# Shaping a minibinder for L-2,4-diaminobutyric acid acetyltransferase

The target is L-2,4-diaminobutyric acid acetyltransferase from Ruaniaceae, an enzyme of ectoine biosynthesis. Its site for the binder combines a helical stretch of hydrophobic and acidic residues, aromatic side chains on strands, and surrounding loops rich in proline and carboxylates.

Target sequence: MPIPTESDTSPGTSAPSLPKTPPATPPADSAAADQLQIRPPEAGDGAAMWRLARDGGELDLNTSYAYLILAEDFAATCRVAVSGGEVVGFVLGYRPPERPTHVFVWQVAVRGDQRGRRVAARMLDDLVDRLPEVEAMEATVTESNTASRRLFDSFARRHGGELSWSTGVRAEDFPDGHEAEPRLLISPLSRS

Starting binder: MTVKILTKKEALEQAKKHRRELMKQHDEAGASAYKKRKIERLAKAYLWNIENEPDDAEIRMLV

Predicted structure:
Amino acid sequence: MPIPTESDTSPGTSAPSLPKTPPATPPADSAAADQLQIRPPEAGDGAAMWRLARDGGELDLNTSYAYLILAEDFAATCRVAVSGGEVVGFVLGYRPPERPTHVFVWQVAVRGDQRGRRVAARMLDDLVDRLPEVEAMEATVTESNTASRRLFDSFARRHGGELSWSTGVRAEDFPDGHEAEPRLLISPLSRS
Amino acid sequence: MTVKILTKKEALEQAKKHRRELMKQHDEAGASAYKKRKIERLAKAYLWNIENEPDDAEIRMLV
Repeated sequence: MPIPTESDTSPGTSAPSLPKTPPATPPADSAAADQLQIRPPEAGDGAAMWRLARDGGELDLNTSYAYLILAEDFAATCRVAVSGGEVVGFVLGYRPPERPTHVFVWQVAVRGDQRGRRVAARMLDDLVDRLPEVEAMEATVTESNTASRRLFDSFARRHGGELSWSTGVRAEDFPDGHEAEPRLLISPLSRS
Repeated sequence: MTVKILTKKEALEQAKKHRRELMKQHDEAGASAYKKRKIERLAKAYLWNIENEPDDAEIRMLV
């Protein structure tokens, strides 16, 4: 699974120009209004996820039908990130039939203007934090996808898991050309 | 499509219909082997999720 570039590792940005004097209320008094909301998808989020994937230039764009099913019938293993009432990121996952105490992260997307907010990392944390029965996380990630590798590496450290690699999808398994997609496993997940 | 509450048997049949439609749409779109493989695995997980529900479950799903 290719992971969209999570931009929290980009070179530092100079401080943005701040608007003239917003209301004096500090963010702490309005913490919910200042926060990225992370939750399972709901009705309507499937279309929003599809648009986000389409607009982000995802090479792995699926039919809108797939995103509707994922939002409705896979909600427990999926997350959306909402900012200002808009879906700005998603994690799609499922439980592999052969390993029902694992979660396989199928696709991750974050809107390009969300760099520096750790959106993908926070969605993965929320996902496993709300699935106490899940003991491991899996994904397939190409060697060239350094952003995704950093994302999962950091996740493993935060959750006390060891990250290991195995043969996933070999390059020769793609008749139309694609680099290999090794499988990663992060296990066990710390629950304390 | 709309969300309905189904018996387990009805949900399994509906999930098989979704699997067929997913594969058909990806074939018609000229999807790569990589995309078809990913969709096939998702569809298998879909069926498995329903198969693990109790026999008397009421299953909320997209129809």

The 63-residue binder lays its first helix against the target's Tyr65 and Ile69. Its second helix reaches the target's Phe74, Tyr94, Trp106 and nearby loops, while its strands sit by the target's Glu72.

Every structure, and every gain, loss or lack of change, is computed rather than measured. Each candidate is built from and compared with the working design, the best one so far.

## 1. What does W48M + M61K do?

It ranks far lower, with no reliable placement on the target. In the second helix, Trp48 rests against the target's Pro97 and Pro100, while Met61 on the second strand only grazes the target's Asp73. Losing ring-on-proline packing is a plausible cause, but the mutations are not separated.

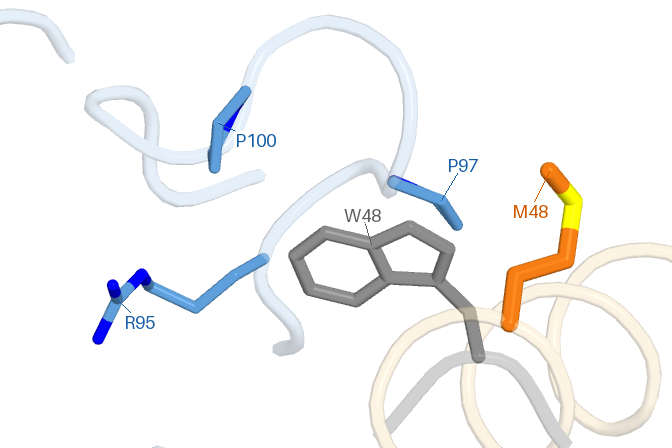
W48M beside the target's Arg95, Pro97 and Pro100, with the old side chain gray, the new one orange and target residues blue. The close-ups each come from a single predicted structure, whose polar contacts are dashed; some don't hold up in repeat predictions, and the text doesn't count them.

## 2. How does Y46K fare?

The modelled interaction gets much weaker. Tyr46, in the second helix, lies against the target's Ile69, Asp73 and Phe74 and hydrogen-bonds to Asp73. Lysine offers a complementary charge but no ring, and the resulting complex is too uncertain to interpret.

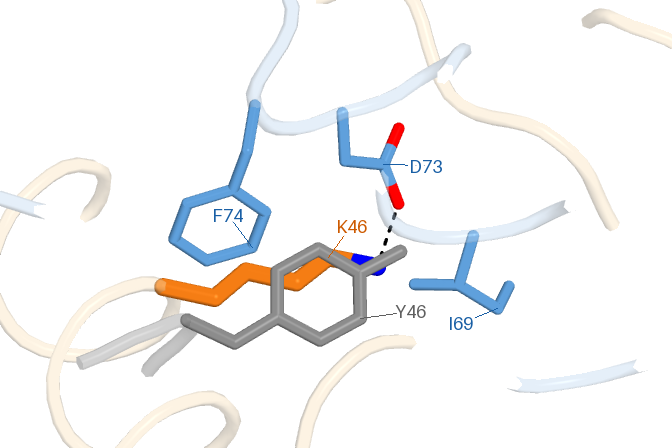
Y46K with the target's Ile69, Asp73 and Phe74.

## 3. What comes of S32H + R60F?

This pair ranks far lower and yields no trustworthy binding arrangement. The binder's loop residue Ser32 and strand residue Arg60 merely brush the target's Asp176 and Asp73, respectively. Such light contacts do not explain the drop.

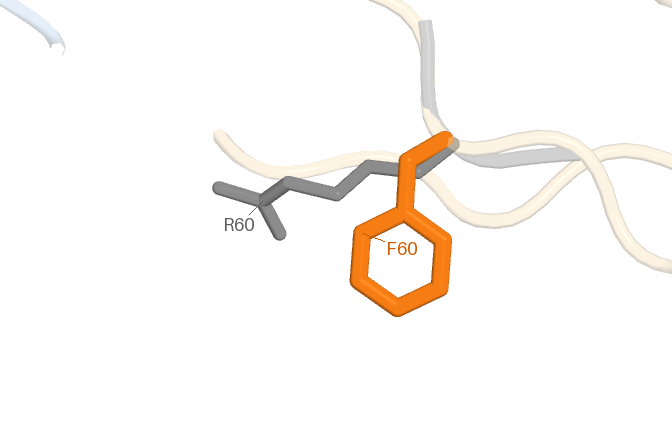
R60F laid onto the earlier design's pose, with no target residue close enough to draw.

## 4. Where does A45W + L62V land?

Far lower in the ranking, with its position on the target unresolved. The binder's Ala45 sits against the target's Tyr94, and its Leu62 covers the target's Leu68, Ile69 and Glu72. Tryptophan may crowd the second helix, or valine may shorten the strand's reach.

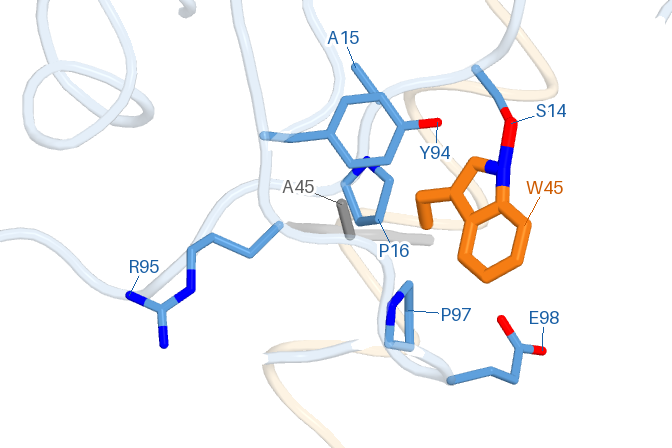
A45W near the target's Tyr94, Arg95, Pro97 and Glu98.

## 5. What happens with H18N + L22G?

The candidate is predicted to bind much more weakly, and no dependable complex emerges. Both original first-helix residues contact the target's Tyr65 and Ile69, with His18 hydrogen-bonding to Tyr65. The smaller replacements probably strip away packing, and glycine may also loosen the helix.

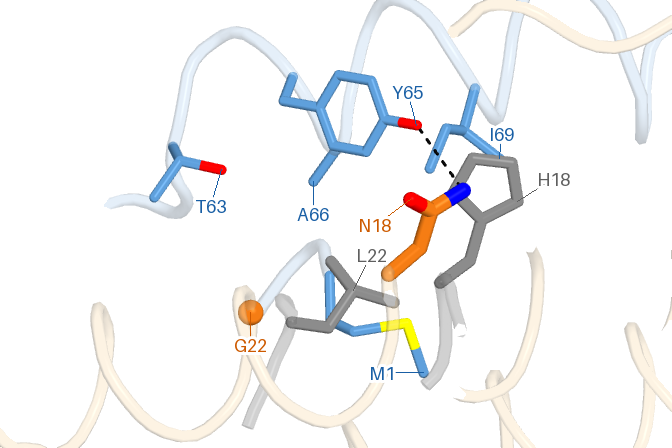
H18N + L22G facing the target's Thr63, Tyr65, Ala66 and Ile69.

## 6. What is the effect of A33V?

It ranks about the same, so Ala33 stays. At the start of the second helix, valine still touches the target's Pro175 but loses a backbone hydrogen bond to the target's Asp176. New packing between binder Leu42 and target Tyr94 may help compensate.

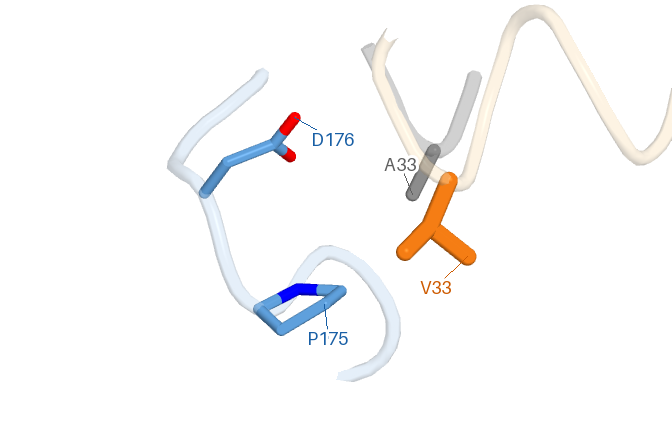
A33V beside the target's Pro175 and Asp176.

## 7. How does K35Q compare?

The modelled interaction gets stronger, and K35Q joins the working design. This second-helix position keeps its contact with the target's Asp60 but loses a hydrogen bond to the backbone of the target's Leu61. The contacts do not explain the gain, though less crowding of positive charge along the helix might.

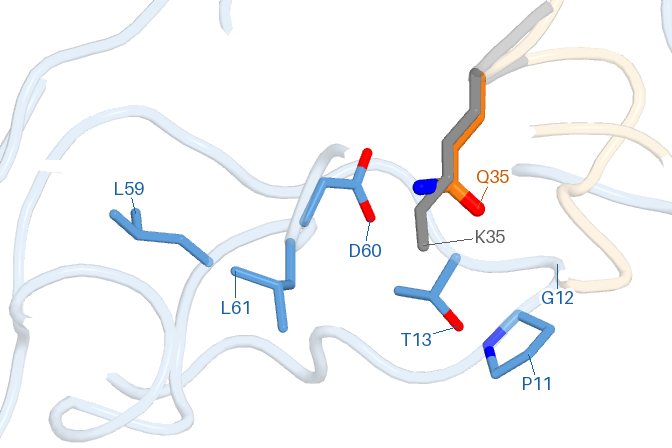
K35Q near the target's Leu59, Asp60 and Leu61.

## 8. What does Q25R + A45L do?

Predicted binding is much weaker. Arg25 stays against the target's Thr63 and Tyr65 but lacks glutamine's hydrogen bond to Thr63. Leu45 extends from the target's Tyr94 to its Phe74 and Pro97, while binder Lys38 loses its hydrogen bonds to target Trp106. The added bulk may displace the second helix, although either mutation could be responsible.

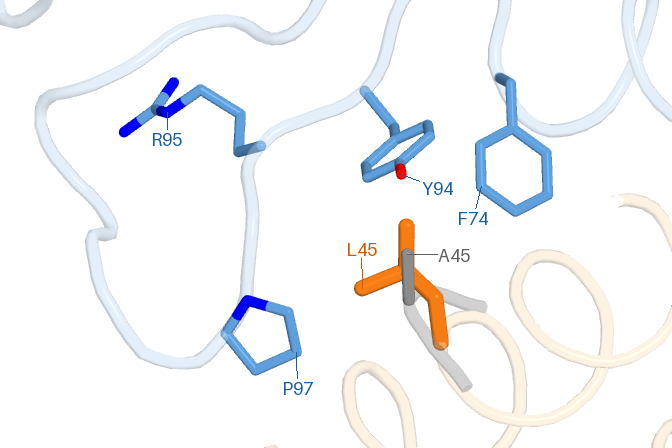
A45L among the target's Phe74, Tyr94, Arg95 and Pro97.

## 9. How does Y46K fare alongside Gln35?

It ranks lower. Lysine still reaches the target's Asp73 and Phe74, bonding to the Asp73 backbone, but gives up tyrosine's contact with the target's Ile69. Binder Leu22 loses Ile69 too. Both tests of Y46K suggest that this partly hydrophobic patch prefers a ring to a positive charge.

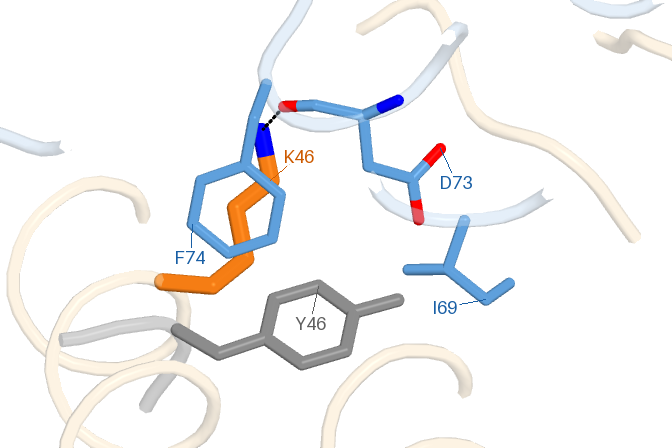
Y46K against the target's Ile69, Asp73 and Phe74.

## 10. What happens with R60A?

The modelled interaction gets far weaker. In the current working design, Arg60 forms a salt bridge with the target's Glu72, whereas alanine only skims the target's Asp73. Binder Lys38 also loses a bond to the backbone of target Trp106. The charge pair may help hold the second strand in place.

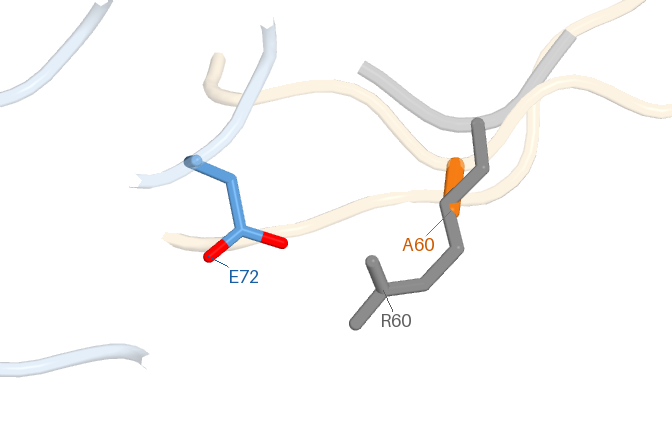
R60A with the target's Glu72.

## 11. Where does Y34F + A45Y land?

It ranks much lower. Without its hydroxyl, binder residue 34 loses the hydrogen bond to the target's Glu181. Tyr45 adds contacts with the target's Phe74, Arg95 and Pro97, yet binder Ala33 leaves the target's Pro175 and Asp176. Extra packing at one end of the helix may unseat the other, though neither mutation is tested alone.

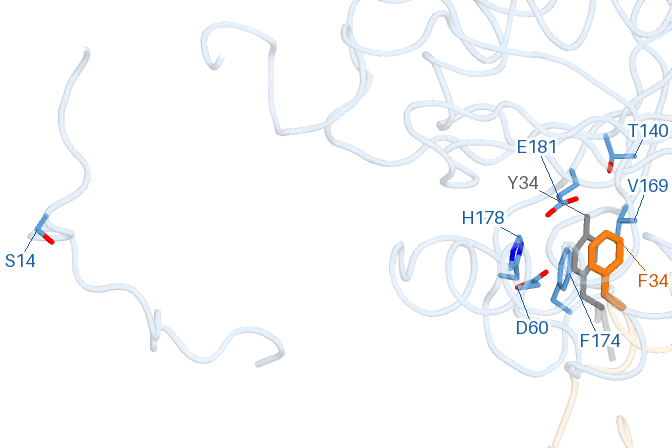
Y34F near the target's Val169, Phe174, His178 and Glu181.

## 12. What comes of E21K + L22E?

This candidate is predicted to bind far more weakly. Lys21 lets go of the target's Tyr65, and Glu22 trades leucine's packing on the target's Tyr65, Ala66 and Ile69 for a hydrogen bond to its Thr63. Binder His18 also loses its bond to Tyr65. A carboxylate probably suits this hydrophobic surface poorly, but both mutations may contribute.

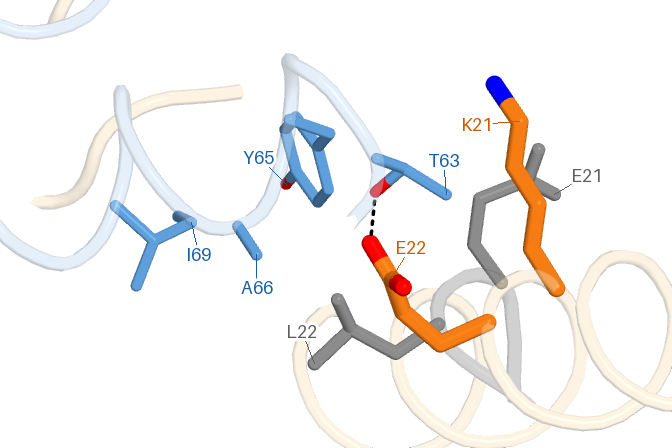
E21K + L22E facing the target's Thr63, Tyr65, Ala66 and Ile69.

## 13. How does E21N compare?

The ranking is essentially unchanged, and Glu21 stays. Asparagine keeps the contact with the target's Tyr65 and adds a hydrogen bond to it. That bond may simply replace one with water.

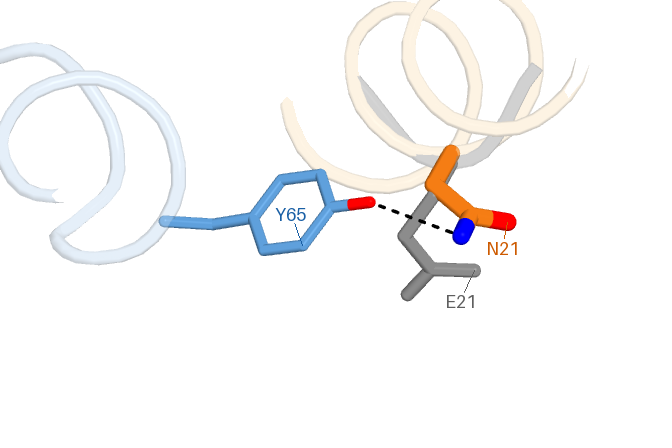
E21N beside the target's Tyr65.

## 14. What is the effect of G30Y?

The modelled interaction gets weaker. Gly30, in the loop between the helices, has no lasting target contact. Tyrosine reaches the target's Leu61 and bonds to its backbone, but binder His26 loses the target's Asn62 and Thr63. The turn may depend on glycine's flexibility.

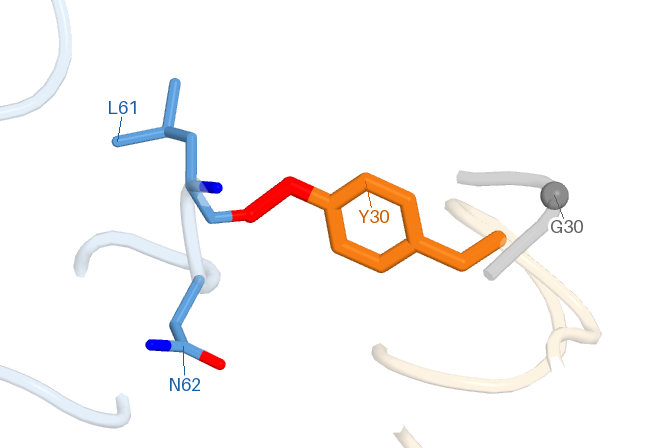
G30Y with the target's Leu61 and Asn62.

## 15. What does N49I + L62F do?

The pair ranks lower. Ile49 settles against the target's Phe74, which asparagine hardly reaches, and Phe62 keeps leucine's partners. Farther away, binder Ala33 and Gln35 lose their contacts with target loops, suggesting that the added hydrophobic bulk shifts the binder.

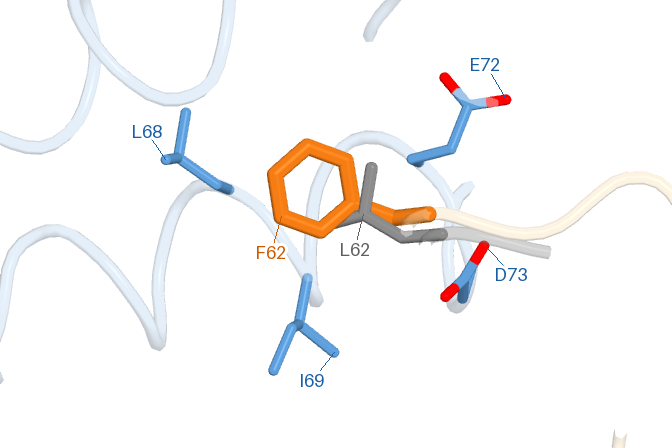
L62F against the target's Leu68, Ile69, Glu72 and Asp73.

## 16. How does E21Y fare?

It is predicted to bind more weakly. Like glutamate, the new first-helix tyrosine leans on the target's Tyr65, so the contacts offer no clear explanation.

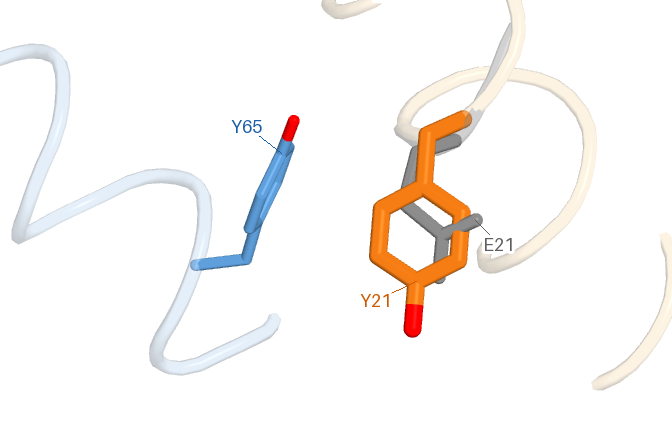
E21Y beside the target's Tyr65.

## 17. What happens with H26Y?

It ranks lower. Tyrosine preserves histidine's hydrogen bond to the target's Asn62 and contact with its Thr63, and adds packing on Asn62. However, the salt bridge between binder Arg60 and target Glu72 disappears, perhaps because the larger ring tilts the binder.

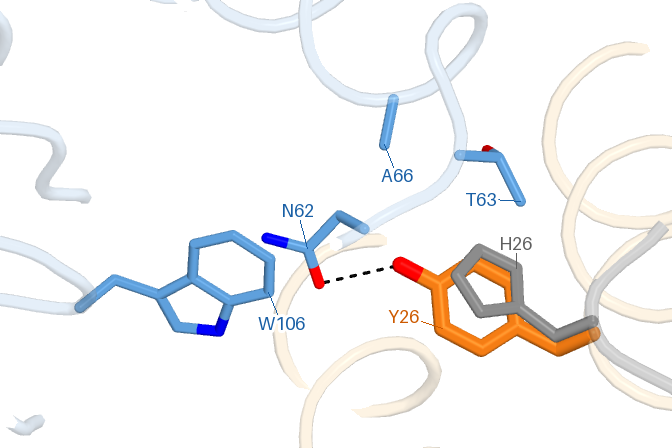
H26Y near the target's Asn62, Thr63, Ala66 and Trp106.

## 18. What comes of Y34K + K38Q?

The candidate is predicted to bind more tightly and becomes the working design. Lys34 keeps tyrosine's packing on the target's Phe174, His178 and Glu181 and forms salt bridges with the target's Asp60 and Glu181. Gln38 stays against the target's Trp106, with a side-chain hydrogen bond replacing those involving backbone. Moving the positive charge one helical turn plausibly suits the acidic loops, though neither mutation earns the credit alone.

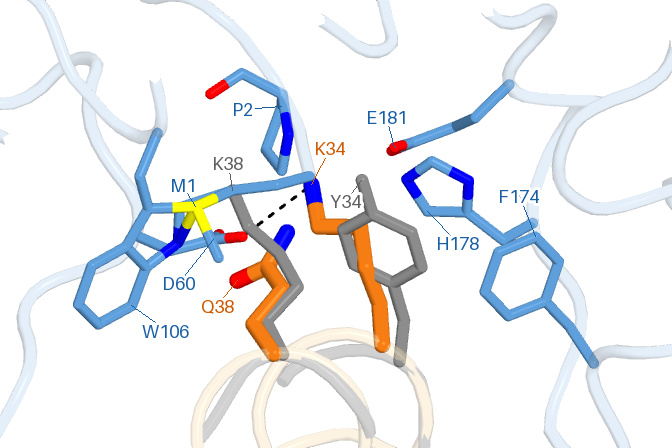
Y34K + K38Q with the target's Asp60, Trp106, Phe174, His178 and Glu181.

## What does this target want from a binder?

The best design carries Y34K + K35Q + K38Q. It ranks far higher than the start, and its interface is predicted with confidence.

Final binder: MTVKILTKKEALEQAKKHRRELMKQHDEAGASAKQKRQIERLAKAYLWNIENEPDDAEIRMLV

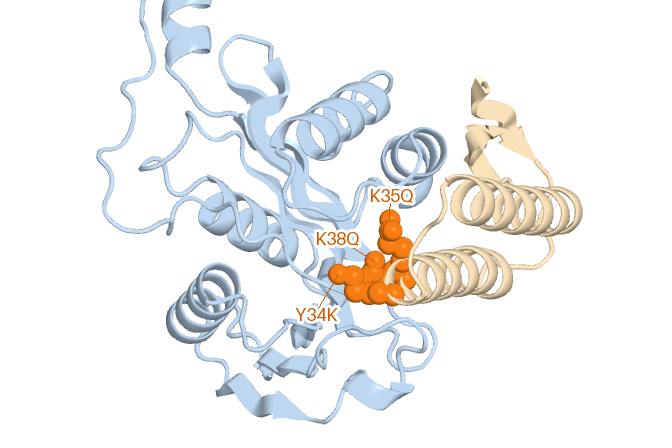
The final complex, with the target pale blue, the binder pale orange and side chains that differ from the start as orange spheres.

The predictions favor keeping the binder's central packing: His18 and Leu22 over the target's Tyr65 and Ile69, Trp48 against its prolines, and Leu62 along its helix. That evidence comes from paired mutations, while single mutations support an aromatic Tyr46, a positive Arg60 near the target's Glu72, histidine at 26 and glycine at 30.

Early in the second helix, they favor lysine at 34 between the target's Asp60 and Glu181, with neutral, polar glutamines at 35 and 38. They also favor leaving Ala45 small, since every candidate enlarging it ranks far lower, though always with another mutation present.

The changes to avoid, by these predictions, are charges in place of central packing residues and larger rings at binder positions 21, 26 and 30. Added bulk often gains a local contact while the binder loses others elsewhere.